# Fitting a helical minibinder to SpoVG

An arginine on one of the target's strands sets a positive charge amid the aromatic rings of this binding site. The target is the putative septation protein SpoVG from Oscillospiraceae, and its partner is an 80-residue helical minibinder.

Target sequence: MATKKANNASQSKIPVSAKIDRMIERENATVKAYASVNIGGAFVIKDIAVVDGQKGMFARMPFRSYKTGSGETKYSDIAFALTDEARQSLNDAVLGAYREAMEESEDELPDEYESPAQKM

Starting binder sequence: DSIEDIIDMFWGELSDKQMIFLSSKGMKIFWKLVQLMRKLGGSLSKKDEKILRKEFRKNYGISDEIFNIMVKYAEKILNQ

Modelled complex:
Amino acid sequence: MATKKANNASQSKIPVSAKIDRMIERENATVKAYASVNIGGAFVIKDIAVVDGQKGMFARMPFRSYKTGSGETKYSDIAFALTDEARQSLNDAVLGAYREAMEESEDELPDEYESPAQKM
Amino acid sequence: DSIEDIIDMFWGELSDKQMIFLSSKGMKIFWKLVQLMRKLGGSLSKKDEKILRKEFRKNYGISDEIFNIMVKYAEKILNQ
């Protein structure tokens, strides 16, 4: 009997986990936090924003701008998902990490002195 | 006002399904629209809008609703 375990392998469901690197405490800020995601235990994508959009929260993938030789500004993705499934997994992981970080910040004795953050 | 703010407002106007659909192709479809609109003067005439809407639907599967949102925020970027 031939094995037929290829379904998950052919879909290439790579594990995605996330952590919150920095919470944004401004009351009206649209960006609530910055996160990192770990892809398959092998790569990290940093500077993912947790954004409170009009239709719900989402993870915003990093992009950058640059100028051409003629002075035009162009934009480029730094990272993005190649499939809807990967995008959903990343979004879920980041938002899940954000919810956990919000729950862990019970306000009895906040840590007022922040250690130097790696960025921002 | 910043480009990041405008991008966040763009994504924030999409439903979860629309966001997943569009983002799985990267931002390059949106950036292409921005670039085309820049060459056309920063906004679309009715004729140009009709042409581009048809092309984006045919070439990228962009619905009318997503296209309208894309144009709105591309204009905001170009009027910075």

All structures and binding changes described here come from computer prediction rather than laboratory measurement. Each mutant is made from the template, the best binder so far, and its mutations carry forward only if it becomes the new template.

## The target's aromatic strands and neighbouring helix

Binder E4 rests on target F63, binder S23 hydrogen-bonds to target R87, and binder I77 lies against target Y75. What do E4N, S23N and I77M do together?

Result: The mutant comes out far behind in the prediction. It has no reliable placement on the target, and no single mutation can be blamed.

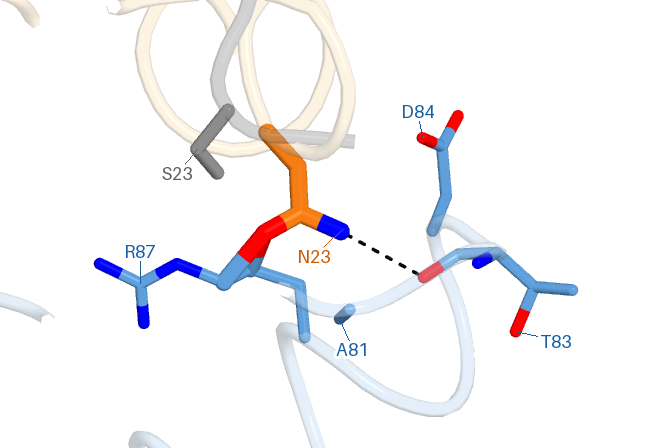
S23N, with the old side chain in gray, the new one in orange, and target A81, T83, D84 and R87 in blue. The close-ups each come from a single predicted structure, whose polar contacts are dashed; the description keeps to bonds found in a majority of the models.

Binder W31, in helix 3, sits against target F63 and Y75. How does W31F fare?

Result: It is a poorer predicted binder, with an uncertain pose. The smaller ring may cover this aromatic patch less well in the current template.

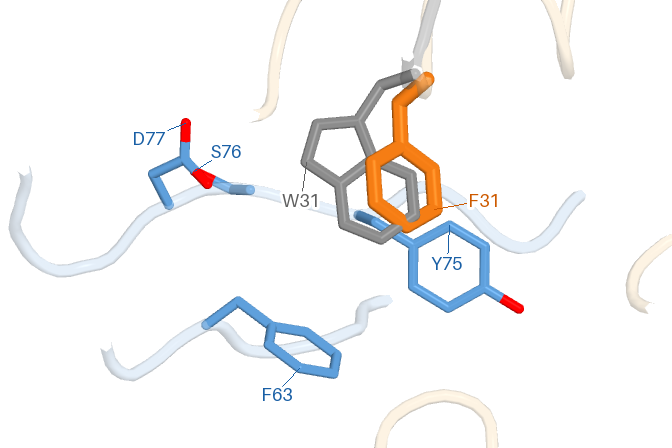
W31F overlaid on the template's pose, beside target F63 and Y75.

Binder D16, in helix 2, only grazes target K55. What happens when D16N removes its charge?

Result: The mutant comes out ahead in the prediction and becomes the template. N16 hydrogen-bonds to target Q88, while binder M19 loses its contact with target F58. A neutral amide may sit more comfortably beside the target's helix.

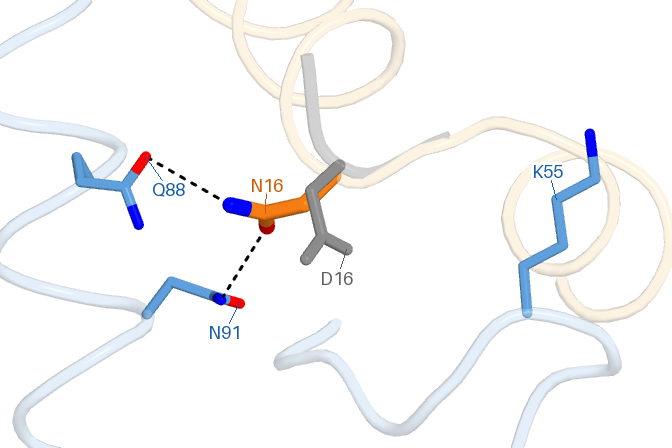
D16N near target K55, Q88 and N91.

## Binder helix 1 and the loop after helix 2

Binder G12 hydrogen-bonds, backbone to backbone, with target Q54 and K55. What follows from G12H?

Result: This is a far poorer predicted binder, without a dependable pose. Glycine probably permits a close approach or backbone shape that histidine hinders.

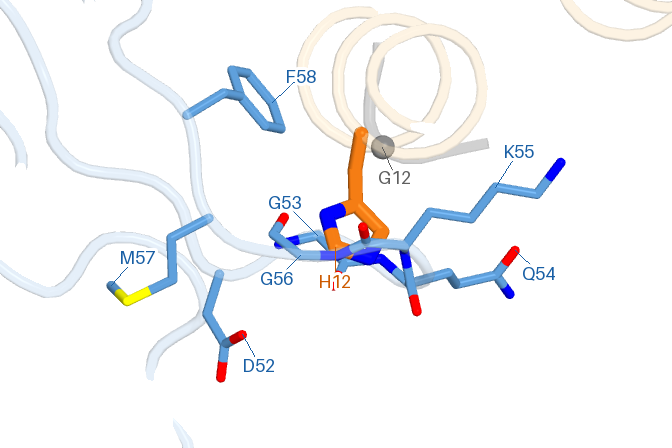
G12H overlaid on the template's pose, beside target G53, Q54, K55 and G56.

Binder E13 uses its backbone to hydrogen-bond to target K55. How does E13D affect the design?

Result: It falls far behind in the prediction, and its position is unresolved. A backbone contact does not explain this, though aspartate's low helix propensity might unsettle the end of helix 1.

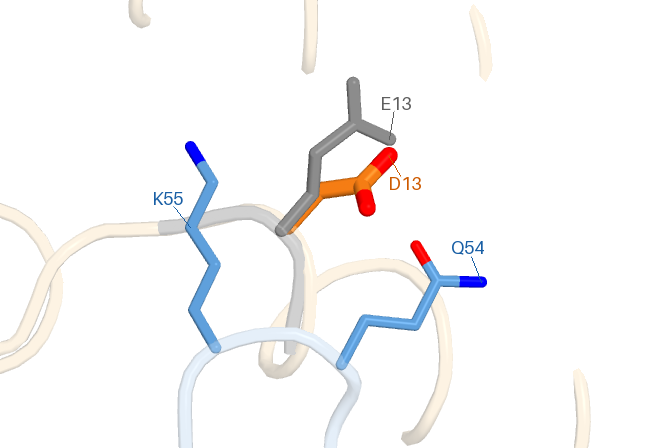
E13D near target Q54 and K55.

Binder D8 touches target V51 and forms a salt bridge with target R60, binder W11 meets target F58, and binder R38 pairs with target E72. What is the effect of D8M, W11G and R38H?

Result: The mutant is a much poorer predicted binder, with no clear placement. Removing both charge pairing and a large ring is a plausible cause, but the contributions cannot be separated.

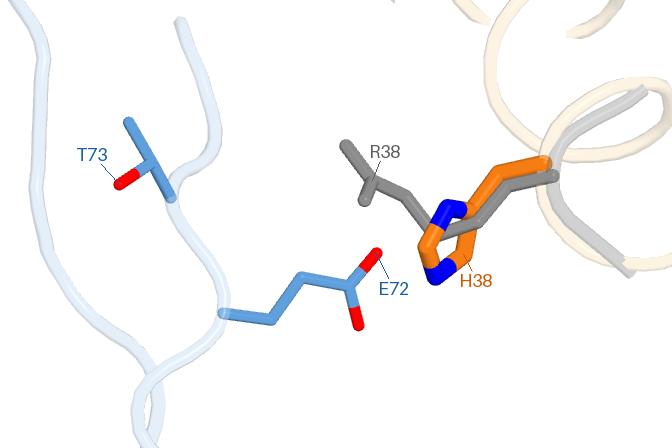
R38H overlaid on the template's pose, beside target E72 and T73.

Binder S24, in the loop, touches and hydrogen-bonds to target D84. Where does S24G leave the design?

Result: It lands far behind in the prediction, lacking a settled pose. In this template, the serine hydroxyl may help hold the loop against the target's helix.

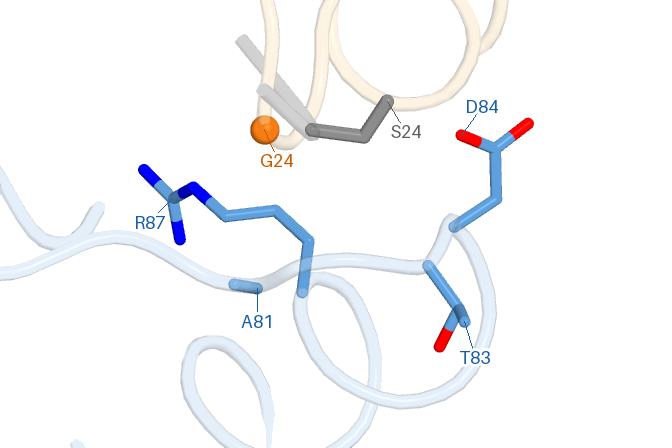
S24G overlaid on the template's pose, beside target D84 and R87.

Binder D8 engages target V51 and R60, binder S24 bonds to target D84, and binder N68 has no consistent target contact. How do D8N, S24G and N68D fare together?

Result: The mutant is a better predicted binder and becomes the template. The pose shifts: N8 keeps target V51 and hydrogen-bonds to R60, while G24 skims target D77 and F80. Binder I7, W11 and M19 gain packing on target Y75, R60 and F58, respectively, while binder I3, E4 and G12 lose their respective links to target Y75, F63 and K55. Since S24G alone falls far behind, D8N, N68D or both apparently allow an arrangement that no longer needs the serine.

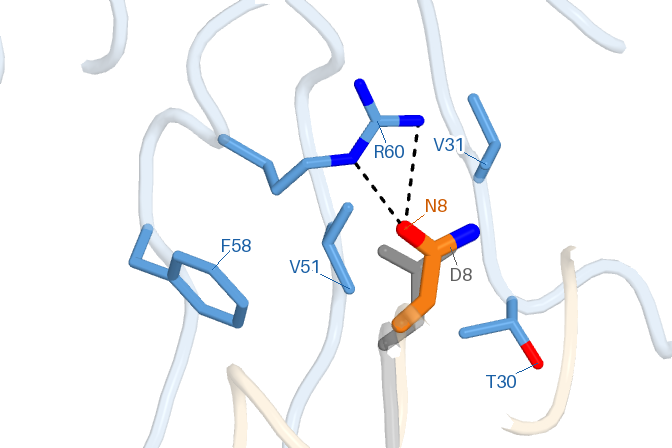
D8N near target V51, F58 and R60.

## Around the target's strands

Binder M27 nestles against target F63, Y75, S76 and D77, with a backbone hydrogen bond to D77. Binder K28 brushes target Y75 and D77, and binder Q35 brushes target E72 and T73. What comes of M27L, K28R and Q35F?

Result: The prediction puts this mutant far behind and gives no trustworthy pose. Branched leucine may fit badly where flexible methionine lies, though either other mutation could be responsible.

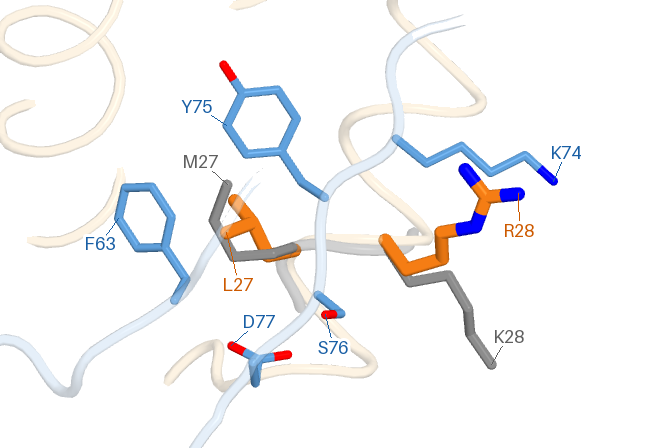
M27L and K28R overlaid on the template's pose, beside target F63, Y75 and D77.

Binder D5, in helix 1, makes no lasting contact with the target. What does D5T do?

Result: It gives a poorer predicted binder. T5 lightly touches target T30, which does not account for the decline. Threonine may suit the helix less well.

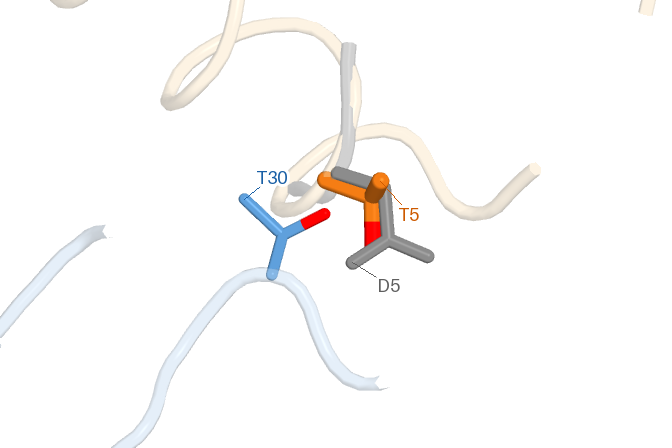
D5T near target T30.

Binder W11 lies against target F58 and R60. How does the design respond to W11D?

Result: It drops far behind in the prediction, with no convincing placement. Aspartate could in principle pair with arginine, but it probably cannot replace a broad ring that covers both target side chains.

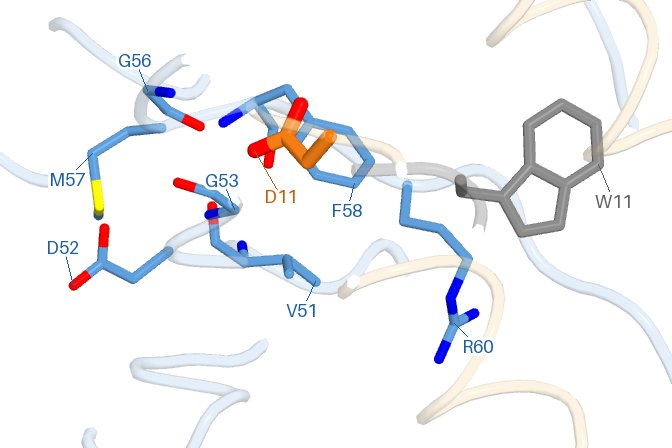
W11D overlaid on the template's pose, beside target V51, F58 and R60.

Binder M19, in helix 2, also leans on target F58. What happens with M19L?

Result: The mutant is a far poorer predicted binder whose pose is uncertain. Both residues are hydrophobic, so methionine's reach and flexibility are likely what matter.

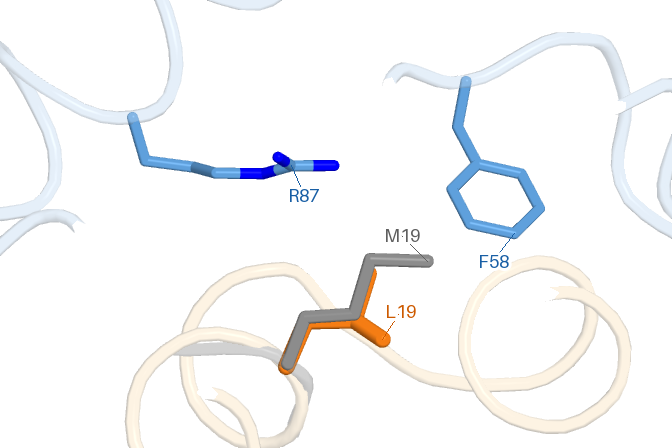
M19L overlaid on the template's pose, beside target F58 and R87.

## The target's Q54–K55 loop and its helix

Binder E13 still hydrogen-bonds to target K55 through its backbone. What is the effect of E13A?

Result: The mutant comes out about level in the prediction, and the template stays. A13 keeps the bond, and binder G12 regains its backbone bond with target K55. The glutamate side chain appears dispensable, and alanine's preference for helices may explain the contrast with E13D.

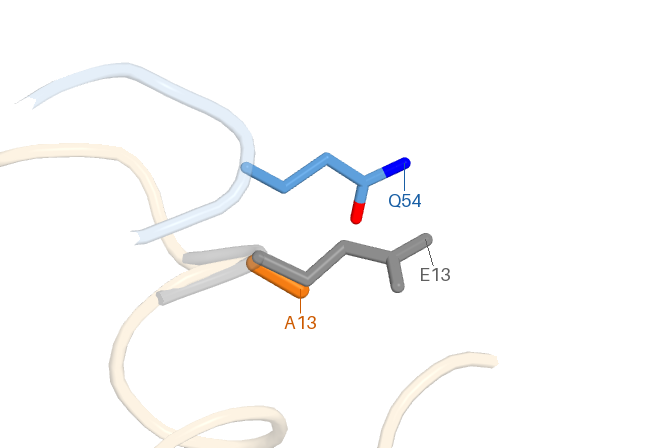
E13A near target Q54.

Binder E13 bonds to target K55, binder I20 rests on target D84 and R87, and binder G24 skims target D77 and F80. How do E13R, I20N and G24N fare?

Result: Together they make a much poorer predicted binder. R13 touches and hydrogen-bonds to target Q54, N20 stays on target D84 and R87, and N24 meets target F80. Binder G12 regains its bond with target K55, but binder S23 leaves target F80 and binder K25 loses its backbone bond to target D77. A disturbed loop or a polar residue at position 20 may outweigh the new contacts.

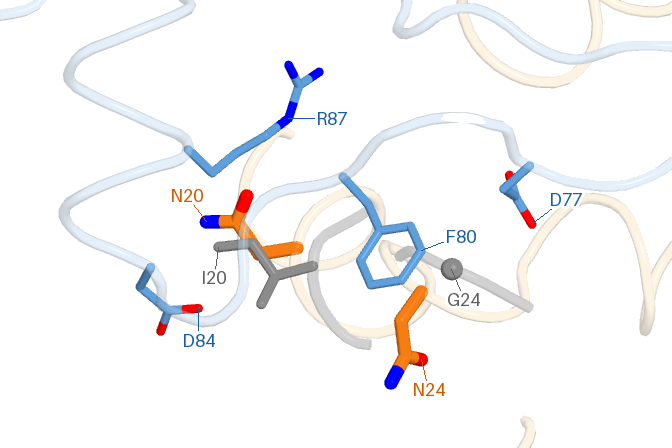
I20N and G24N near target D77, F80, D84 and R87.

Binder I20 sits against target D84 and R87. What happens when I20V shortens it by a carbon?

Result: The mutant moves ahead in the prediction and becomes the template. V20 contacts target T83 and R87, binder M9 reaches target Q54, and binder N16 now touches and hydrogen-bonds to target R87. The smaller side chain may let helix 2 settle more snugly.

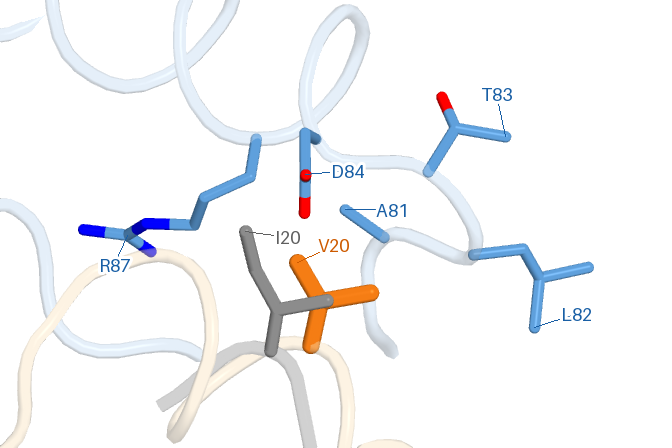
I20V near target L82, T83, D84 and R87.

Binder N8 touches target V51 and bonds to R60, binder E13 bonds to target K55, and binder Q35 hydrogen-bonds to target E72 and the backbone of T73. What do N8D, E13F and Q35N bring?

Result: This mutant ends far behind in the prediction, with no reliable pose. Aspartate may not suit the shifted arrangement, and N35 may be too short to reach its partners, but neither effect is separated from E13F.

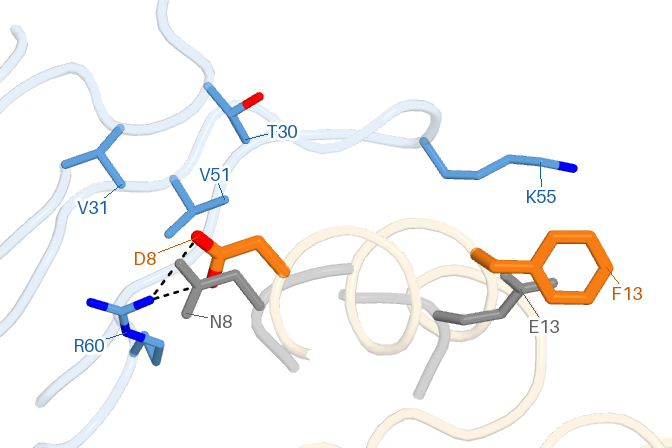
N8D and E13F near target V51, K55 and R60.

Binder I7 contacts target F63 and Y75, binder E13 bonds to target K55, and binder K17 forms a salt bridge with target D84. Where do I7F, E13K and K17I lead?

Result: They yield a far poorer predicted binder that cannot be placed with certainty. Crowding at the aromatic patch, removal of the salt bridge and charge reversal near target K55 are all possible causes.

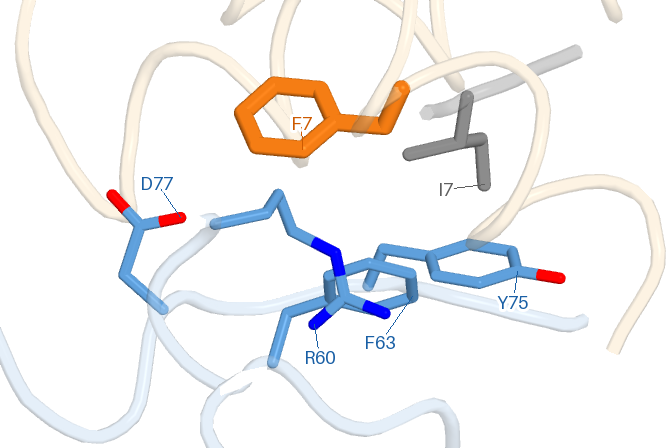
I7F overlaid on the template's pose, beside target R60, F63 and Y75.

## From binder helix 2 into helix 3

Binder N16 hydrogen-bonds to target R87 and Q88, binder L22 grazes target D77, and the backbone of binder G24 bonds to that same aspartate. What follows from N16L, L22Q and G24L?

Result: The mutant trails far behind in the prediction, its placement unclear. Leucine cannot make the side-chain hydrogen bonds of N16 and may crowd the loop at position 24, though the cost of each mutation is unknown.

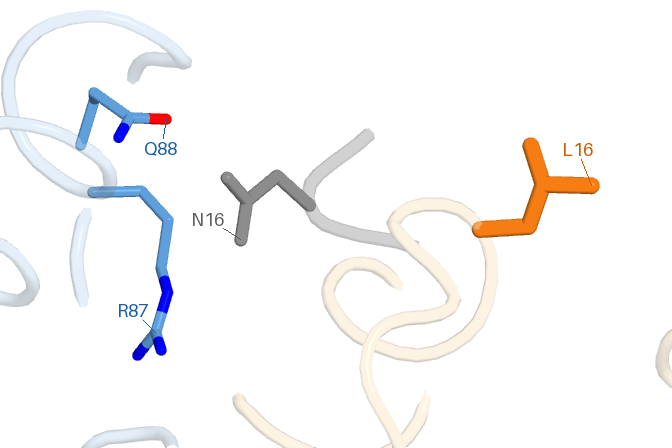
N16L overlaid on the template's pose, beside target R87 and Q88.

Binder S23 touches target F80 and bonds to the backbone of target A81, while binder K28 brushes target Y75. Binder W31 rests on that tyrosine and bonds to the backbone of target T73. How do S23G, K28E and W31F fare?

Result: The mutant is a better predicted binder and becomes the template. G23 only skims target D77 and F80, E28 still brushes target Y75, and F31 stays against it. Binder G24 and K25 lose their backbone bonds to target D77, so the contacts do not explain the gain. W31F alone falls behind in the starting design, which suggests that its effect depends on the accompanying or earlier mutations.

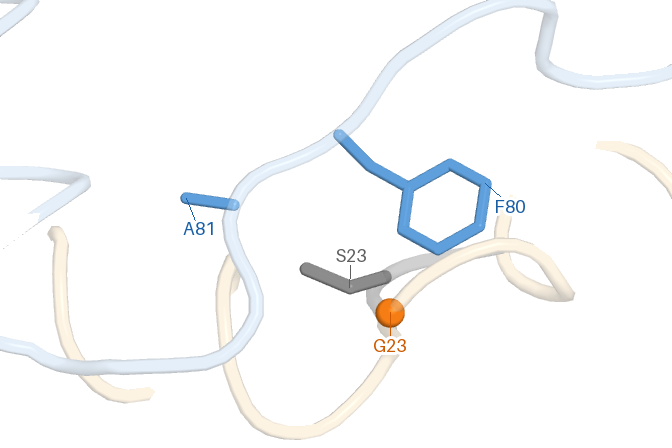
S23G near target F80 and A81.

## The interface as a whole

The best design carries D8N, D16N, I20V, S23G, S24G, K28E, W31F and N68D. It is a far better predicted binder than the starting design, and its interface is modelled with confidence.

Final binder sequence: DSIEDIINMFWGELSNKQMVFLGGKGMEIFFKLVQLMRKLGGSLSKKDEKILRKEFRKNYGISDEIFDIMVKYAEKILNQ

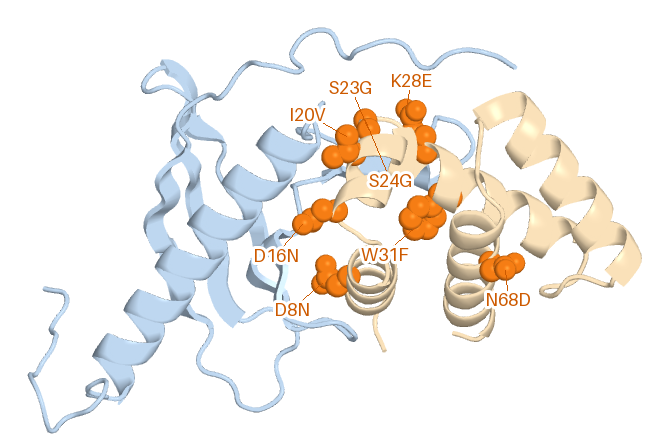
The final complex, with the target in pale blue, the binder in pale orange, and side chains that differ from the start as orange spheres.

Along the target's strands, the predictions favor hydrophobic side chains of particular shapes: binder W11 and M19 on target F58, binder I7 and M27 on target F63, and binder M27 and an aromatic residue at 31 on target Y75. The target's strand arginine, R60, is met by the binder's W11 ring, a hydrogen bond from N8 and a salt bridge from E4.

At the target's helix, they favor a neutral amide at binder position 16 and a compact valine at 20, both against target R87, while binder K17 pairs with target D84. Binder backbone groups hold the target's Q54, K55 and D77. Glycine is favored over histidine at binder position 12, whereas glycines at 23 and 24 come out ahead only alongside other mutations.

The clearest things to avoid in the binder, by these predictions, are aspartate at 11 or 13, bulk at 12 and leucine at 19, with a smaller penalty for threonine at 5. Mutations at 24 and 31 are best judged together with the rest of the design.